Nanobody variants against the Sll1863 protein

The target is the Sll1863 protein from Cyanophyceae.

Target sequence: MSNPTTMSAQEKEAYKEKVKAKIDQLNAHIDQMSAEAREKTADANINYQRTMKELQAQRDALMGKWQDLQQSGEAAWDELQAGLEKSWSELANTFEQIKKQF

Starting nanobody, numbered sequentially along the chain: EVQLLESGGGEVQPGGSLRLSCAASGFTVGTNRMSWYRQAPGKQREWVSTIFIFQVPHYAESVKGRFTISRDNAKNTLYLQMSSLRAEDTAVYYCAKNTYVGDPTLPSSVDYWGQGTLVTVKP

Predicted starting complex, target first:
Amino acid sequence: MSNPTTMSAQEKEAYKEKVKAKIDQLNAHIDQMSAEAREKTADANINYQRTMKELQAQRDALMGKWQDLQQSGEAAWDELQAGLEKSWSELANTFEQIKKQF
Amino acid sequence: EVQLLESGGGEVQPGGSLRLSCAASGFTVGTNRMSWYRQAPGKQREWVSTIFIFQVPHYAESVKGRFTISRDNAKNTLYLQMSSLRAEDTAVYYCAKNTYVGDPTLPSSVDYWGQGTLVTVKP
Repeated sequence: MSNPTTMSAQEKEAYKEKVKAKIDQLNAHIDQMSAEAREKTADANINYQRTMKELQAQRDALMGKWQDLQQSGEAAWDELQAGLEKSWSELANTFEQIKKQF
Repeated sequence: EVQLLESGGGEVQPGGSLRLSCAASGFTVGTNRMSWYRQAPGKQREWVSTIFIFQVPHYAESVKGRFTISRDNAKNTLYLQMSSLRAEDTAVYYCAKNTYVGDPTLPSSVDYWGQGTLVTVKP
């Protein structure tokens, strides 16, 4: 059993469970915002549409990092966890900017 | 500008409790790795606890079961609830924002330090 300095195997599984819950919540919010964006296209809010495309691209990048973490071995855990958390931070900042603008 | 301002330190009897606070500005606590460290007189600064951005806490063995790290995203504030305090817990406690790279248990992973707050547990 690998013994990483930061987290045990049990803590890593608990971490994955919390990440999944947050990603499910995120995906539901983005789906709702995407539906609302389609309802606004008649009013030509190009800035909202562009910002939604950026958010979806960030979400897709996050999902790739999440997939990598789920498939990781013990040796790569710390790097993949850090990359996932950084990607989440960037996406959360974009999400807050959208809430302020719209 | 990033700032970390600790408060809540003081004197306490053995077995007592304290809650440390760390008010953050210039960044969002909820989307960063945050840690507490402590430094007893004449000793090296040691890691106490980290909360990862998905709200997963991790603790040094010496404090596990007695300390609880948490955060309040609305107040942009990190907390350390300390219970069952012992004389060996006497130290200056530092709030820290970690980088996303490296082992958060090492001080070299720290991006920004707070000023520290003194906790004294009377013998």

All structures and outcomes described here are computed predictions, and none has been measured in an experiment.

What does P57Y/Y100L do to the starting nanobody, whose Pro57 in CDR2 only grazes target Glu11, while its Tyr100 in CDR3 rests on target Glu85 and Lys86 and hydrogen-bonds to Ser89? The design ranks lower, and no reliable binding pose emerges. Leucine cannot supply tyrosine's hydrogen bond, and removing proline may loosen CDR2, so either replacement could be responsible.

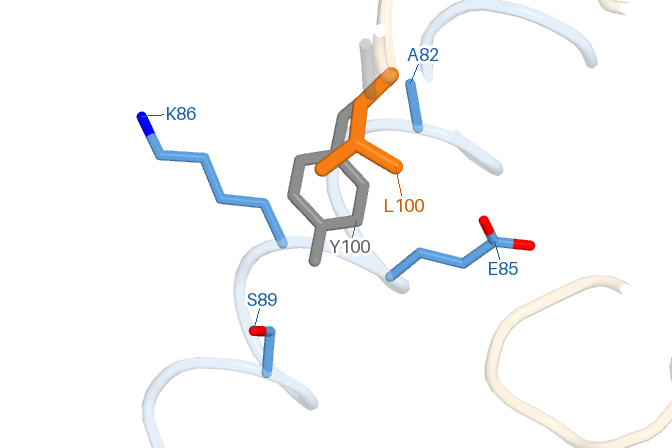
Y100L is shown with the old side chain in gray, the new one in orange, and target Ala82, Glu85, Lys86 and Ser89 in blue. Each close-up shows one of several predicted models, with close polar atoms joined by dashes; only those that persist from model to model count as bonds in the text.

How does R33S/P57I fare, replacing the same proline along with CDR1's Arg33, which touches target Ala82 and forms a salt bridge with Glu85? It is predicted to be strongly deleterious. The binder's placement is uncertain, but serine is short and uncharged, making loss of the salt bridge a plausible cause.

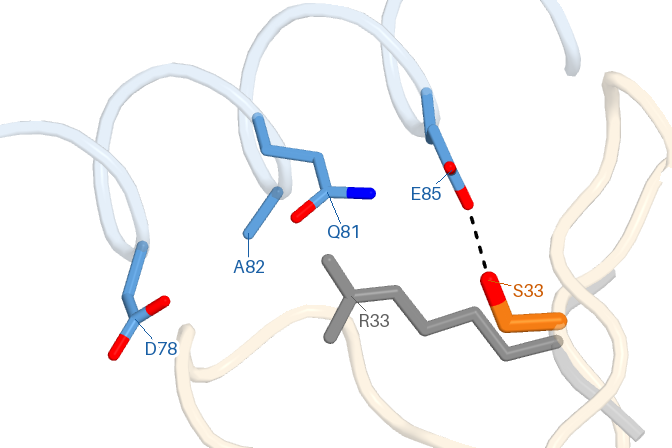
R33S appears beside target Asp78, Gln81, Ala82 and Glu85.

What about R33F/V56Y, which changes that arginine and CDR2's Val56, a neighbor of target Tyr15 and Lys18? This pair ranks far below the start and yields no trustworthy pose. Phenylalanine offers bulk without the charge to pair with target Glu85, though the tyrosine may also contribute.

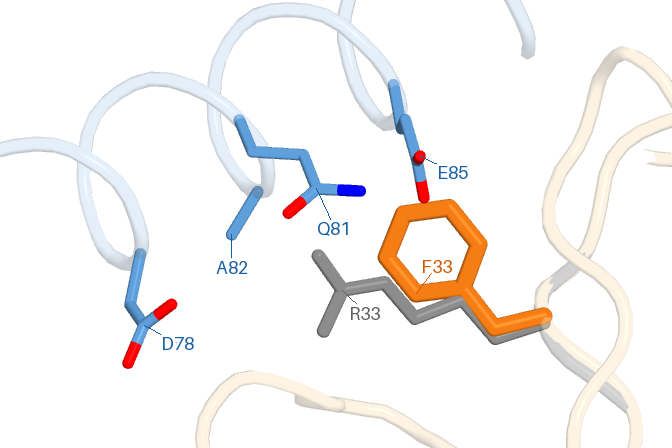
R33F is laid onto the earlier design's pose, near target Asp78, Gln81, Ala82 and Glu85.

What follows from T31W/H58N, where CDR1's Thr31 touches target Ser89 and makes a backbone hydrogen bond to it, and CDR2's His58 hydrogen-bonds to target Glu11? The replacements are expected to hurt relative to the start. Their contacts cannot be assigned, but tryptophan might crowd the target helix, and asparagine might fall short of the glutamate.

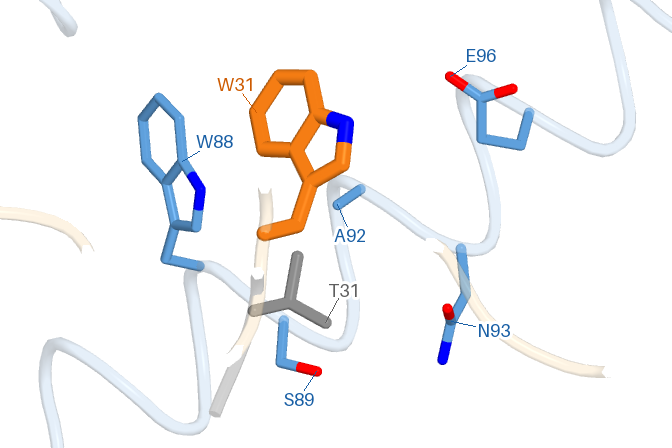
T31W is drawn with target Trp88, Ser89, Ala92 and Asn93.

How does F54M/H58D compare, changing that histidine and CDR2's Phe54, which nestles among target Tyr15, Val19, Lys22, Leu84, Glu85 and Trp88? It ranks far lower than the start, with no dependable pose. Flexible methionine may fill this largely hydrophobic pocket between helices less well than a ring, and aspartate may repel target Glu11.

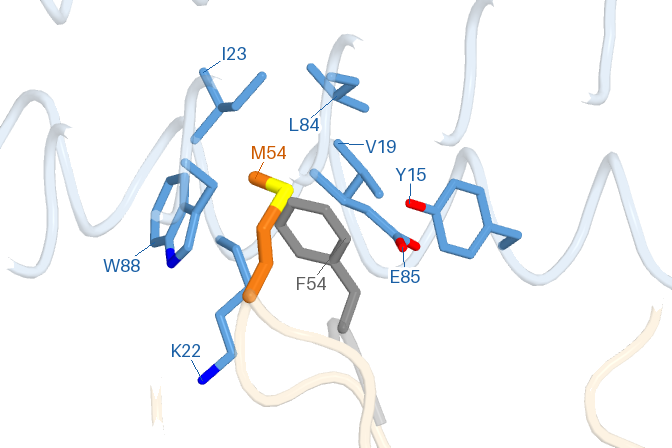
F54M is shown among target Tyr15, Val19, Lys22, Leu84, Glu85 and Trp88.

What happens with I53V/F54R, which alters the same phenylalanine and binder Ile53, lying against target Glu85 and Trp88? The pair is expected to hurt considerably. The complex cannot be modelled with confidence, but burying arginine's charge in the pocket seems a likelier cost than trimming one carbon from isoleucine.

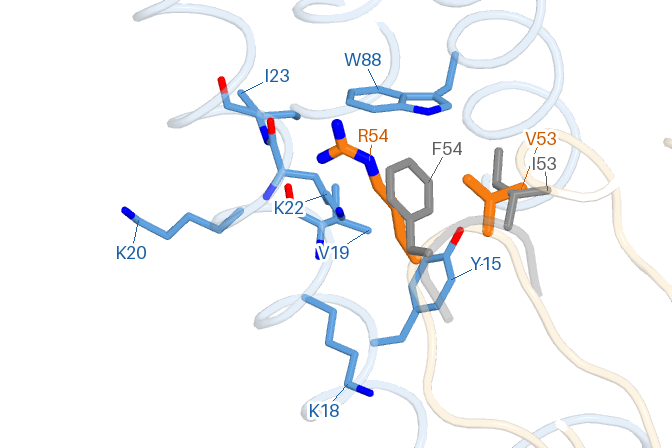
I53V/F54R is overlaid on the earlier design's pose, with target Tyr15, Val19, Lys22 and Trp88.

And F54D/P57K, which puts charges in place of the binder's pocket-filling phenylalanine and its proline near target Glu11? This is predicted to be highly deleterious, and the start remains the best design so far. The pose is again unresolved. Every design lacking Phe54 fares badly, which suggests that the pocket prefers the aromatic ring, although each carries a second replacement.

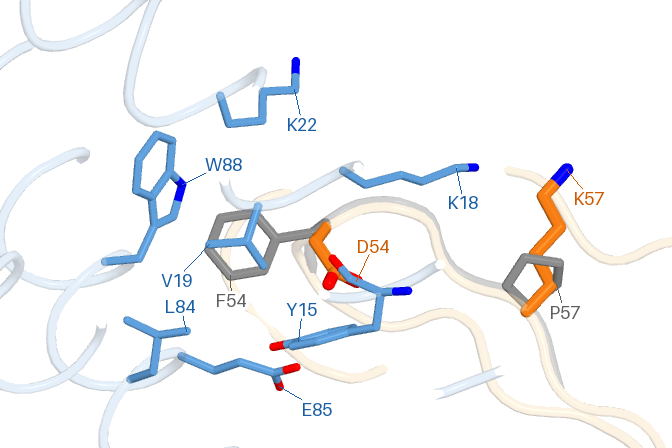
F54D/P57K is superimposed on the earlier design's pose, beside target Tyr15, Val19, Lys22, Glu85 and Trp88.

What comes of T31I/V56M, at the binder's threonine on target Ser89 and its valine on target Tyr15 and Lys18? The prediction is neutral, and neither replacement is kept. Ile31 touches target Ser89 and Ala92 without the backbone hydrogen bond, while Met56 adds target Met7 and Glu11 to valine's contacts. Binder His58 shifts its hydrogen bond from target Glu11 to the backbone of Pro4 and, like binder Trp47, meets target Thr5. Gains and losses may cancel.

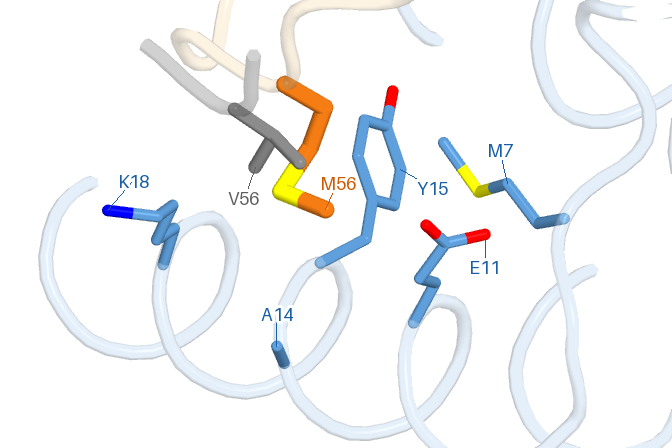
V56M appears with target Met7, Glu11, Ala14, Tyr15 and Lys18.

How does Q55D/V56F fare, changing that valine and CDR2's Gln55, which only brushes target Lys18? It ranks higher and becomes the best design so far. Asp55 forms a salt bridge with target Lys22, and Phe56 spreads across target Met7, Glu11, Ala14, Tyr15 and Lys18. The charge pairing and the broader cover of the helix could both contribute.

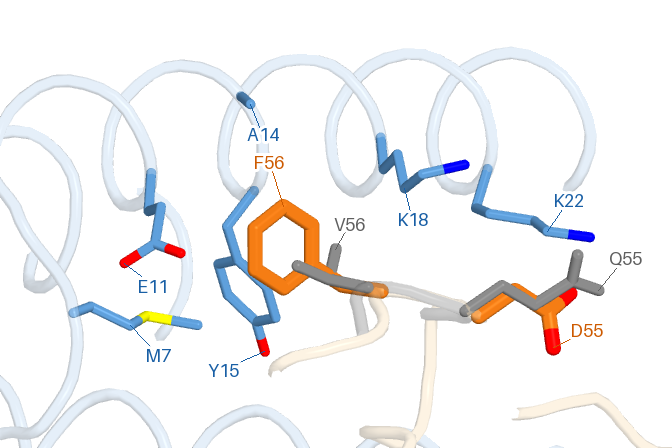
Q55D/V56F is drawn with target Met7, Glu11, Ala14, Tyr15, Lys18 and Lys22.

What does D103Y/T105P do, given that neither Asp103 nor Thr105 in CDR3 keeps a steady contact with the target? It is predicted to be beneficial, and both replacements are carried forward. Tyr103 now reaches target Asp78, and Pro105 meets target Thr5. Removing a negative charge near an acidic patch may help, as may stiffening the loop with proline.

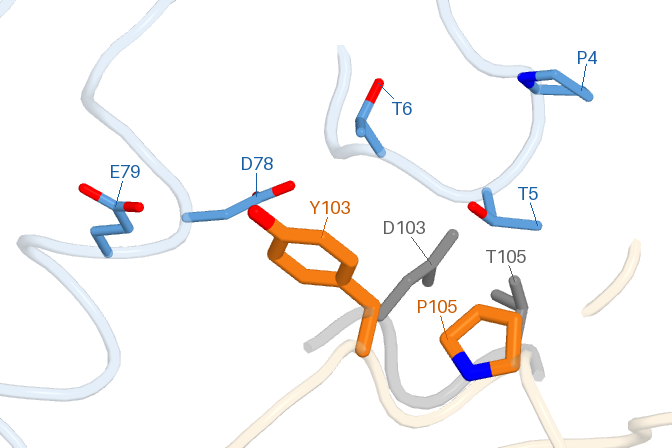
D103Y/T105P is shown near target Pro4, Thr5, Thr6, Asp78 and Glu79.

What if Y103L/P105L puts leucines at these new contacts with target Asp78 and Thr5? The ranking is about the same, so the binder keeps Tyr103 and Pro105. Leu103 has no lasting contact, while Leu105 still touches target Thr5. Binder Trp47, Phe52 and Tyr100 gain packing against target Pro4, Tyr15 and Ser89 respectively, perhaps offsetting the loss.

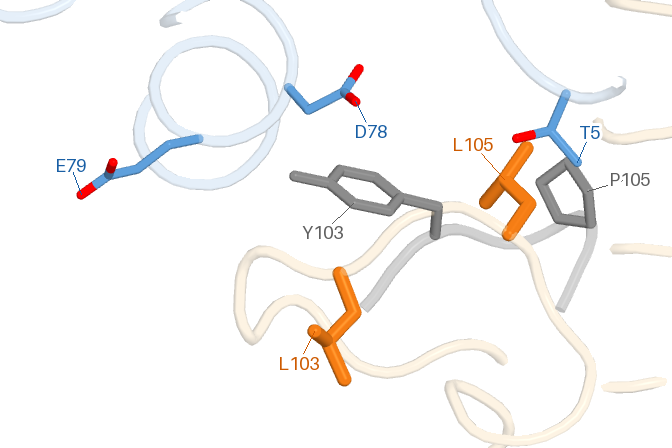
Y103L/P105L appears beside target Thr5, Asp78 and Glu79.

Where does R33N/Y100R land, replacing the binder's arginine that pairs with target Glu85 and its tyrosine lying over target Glu85 and Lys86? It ranks far below the best design so far, and no convincing pose is found. Asparagine cannot keep the salt bridge, and an arginine at position 100 apparently does not compensate, possibly because target Lys86 repels it.

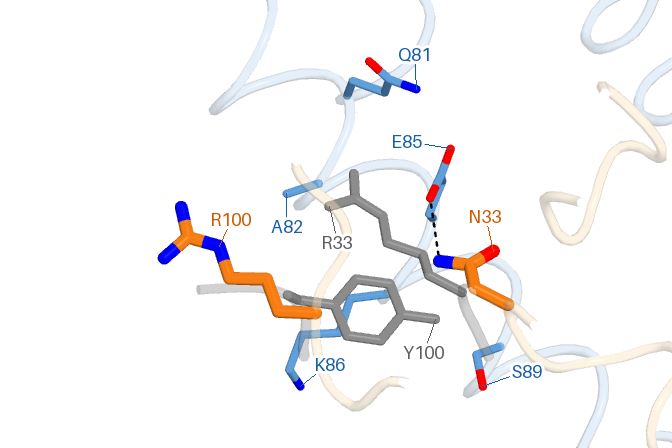
R33N/Y100R is drawn with target Gln81, Ala82, Glu85, Lys86 and Ser89.

What is the effect of I53V/P105D, when binder Ile53 touches target Glu85 and Trp88, now with a backbone hydrogen bond to Glu85, and binder Pro105 touches target Thr5? It is predicted to be neutral and is not retained. Val53 keeps the packing without the hydrogen bond, Asp105 contacts target Pro4 and Thr5, and binder Pro104 also reaches Thr5. Both replaced positions seem to allow some variety.

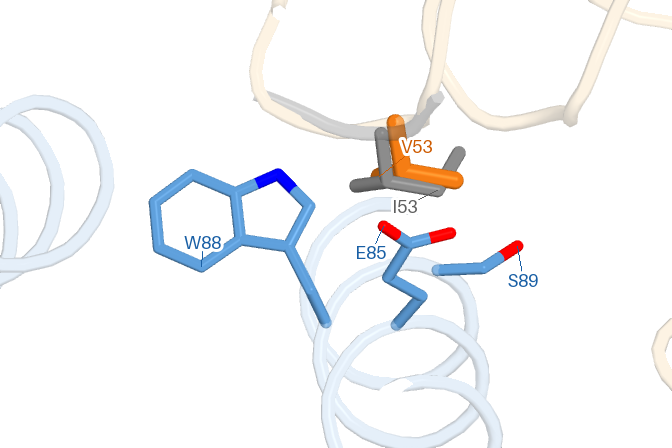
I53V is shown with target Glu85, Trp88 and Ser89.

What about T31H/Y100D, at the binder's threonine on target Ser89 and its tyrosine on target Glu85 and Lys86? This is expected to hurt. His31 preserves the backbone hydrogen bond, touches target Ala92 and hydrogen-bonds to Asn93, but Asp100 scarcely reaches target Ala82 and Lys86. Losing the ring and placing an acid near target Glu85 probably outweigh histidine's additions.

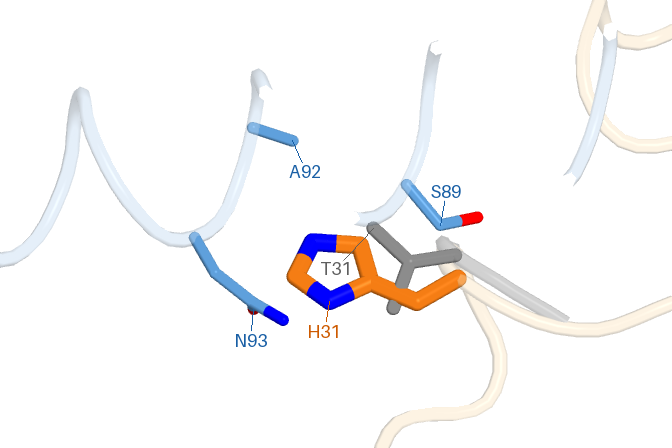
T31H appears next to target Ser89, Ala92 and Asn93.

How does I53V/H58I compare, shortening the isoleucine on target Glu85 and Trp88 and replacing binder His58, which by now touches target Met7 and hydrogen-bonds to the backbone of Thr5? The pair is expected to help and gives the best design so far. Val53 again keeps its packing, and Ile58 lies against target Glu11. Binder Asp55 adds packing with target Lys22, and binder Tyr103 moves from target Asp78 to Pro4. Binder Arg33 and Pro105 lose touch with target Ala82 and Thr5 respectively. Since I53V also occurs in a neutral design, H58I may matter more, but neither is tested alone, and the contacts give no clear explanation.

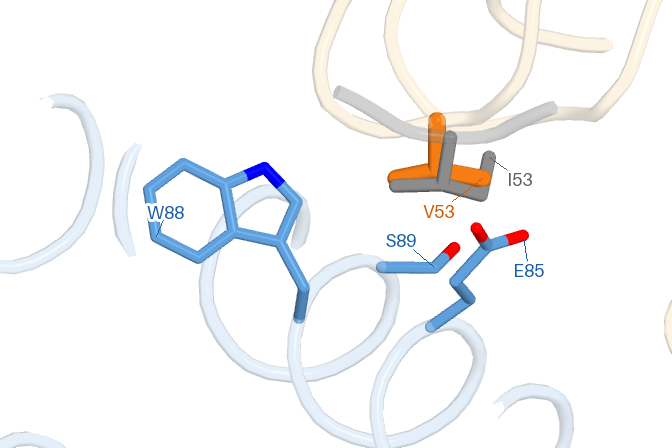
I53V is drawn against target Glu85, Trp88 and Ser89.

What results from F56R/Y103I, where binder Phe56 covers target Met7, Glu11, Ala14 and Tyr15, and binder Tyr103 lies along target Pro4, Thr5 and Thr6? The design ranks much lower. Arg56 forms a salt bridge with target Glu11 but loses Ala14, and binder Asp55 loses both its packing and its salt bridge with target Lys22. Ile103 retains only target Thr5. New contacts from binder Ile58 and Pro105 to the target's N-terminal loop apparently cannot make up for the two rings and the lysine pairing.

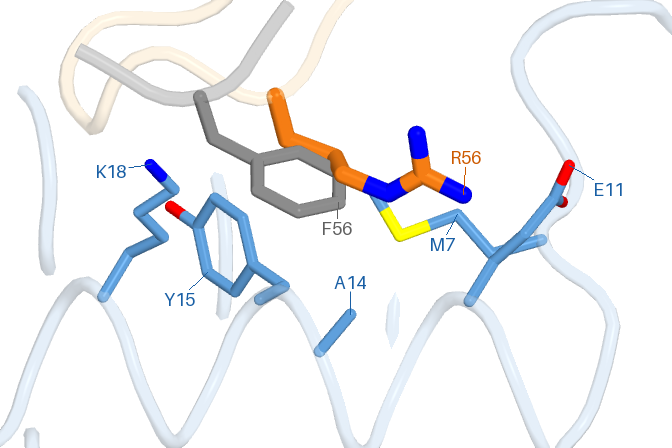
F56R is shown with target Met7, Glu11, Ala14, Tyr15 and Lys18.

Which design ranks highest overall? It is the one carrying I53V/Q55D/V56F/H58I/D103Y/T105P, which ranks far above the start and has a confidently predicted interface.

Its sequence: EVQLLESGGGEVQPGGSLRLSCAASGFTVGTNRMSWYRQAPGKQREWVSTIFVFDFPIYAESVKGRFTISRDNAKNTLYLQMSSLRAEDTAVYYCAKNTYVGYPPLPSSVDYWGQGTLVTVKP

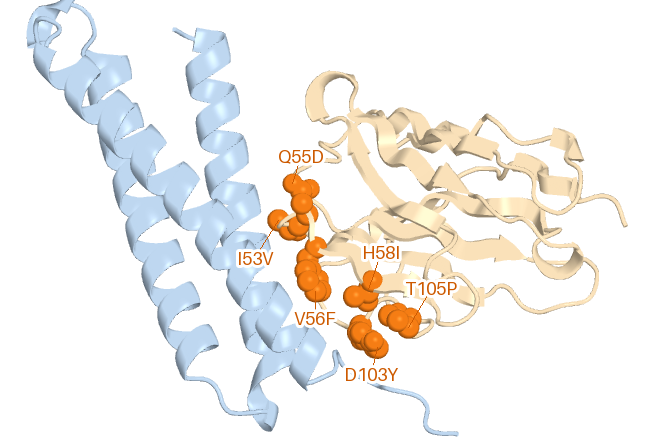
The whole final complex is shown with the target in pale blue, the binder in pale orange and the side chains that differ from the start as orange spheres.

What, then, does this target want from a binder? The predictions favor an aromatic CDR2, with Phe54 in the pocket around target Tyr15, Val19, Leu84 and Trp88, Phe52 against target Met7, Gln81 and Glu85, and Phe56 across target Met7 through Tyr15. Branched hydrophobic residues suit binder positions 53 and 58. Two charge pairs flank this patch: binder Arg33 with target Glu85, and binder Asp55 with target Lys22. In CDR3, the favored design has Tyr100 over target Glu85, Lys86 and Ser89, and Tyr103 along the target's N-terminal loop, while binder positions 31 and 105 appear more tolerant.

Because the replacements come in pairs, these individual preferences are inferences. With that caution, the predictions argue against putting methionine or a charge at binder position 54, removing the positive charge at 33, giving up the ring at 100, or exchanging the rings at 56 and 103 together for arginine and isoleucine.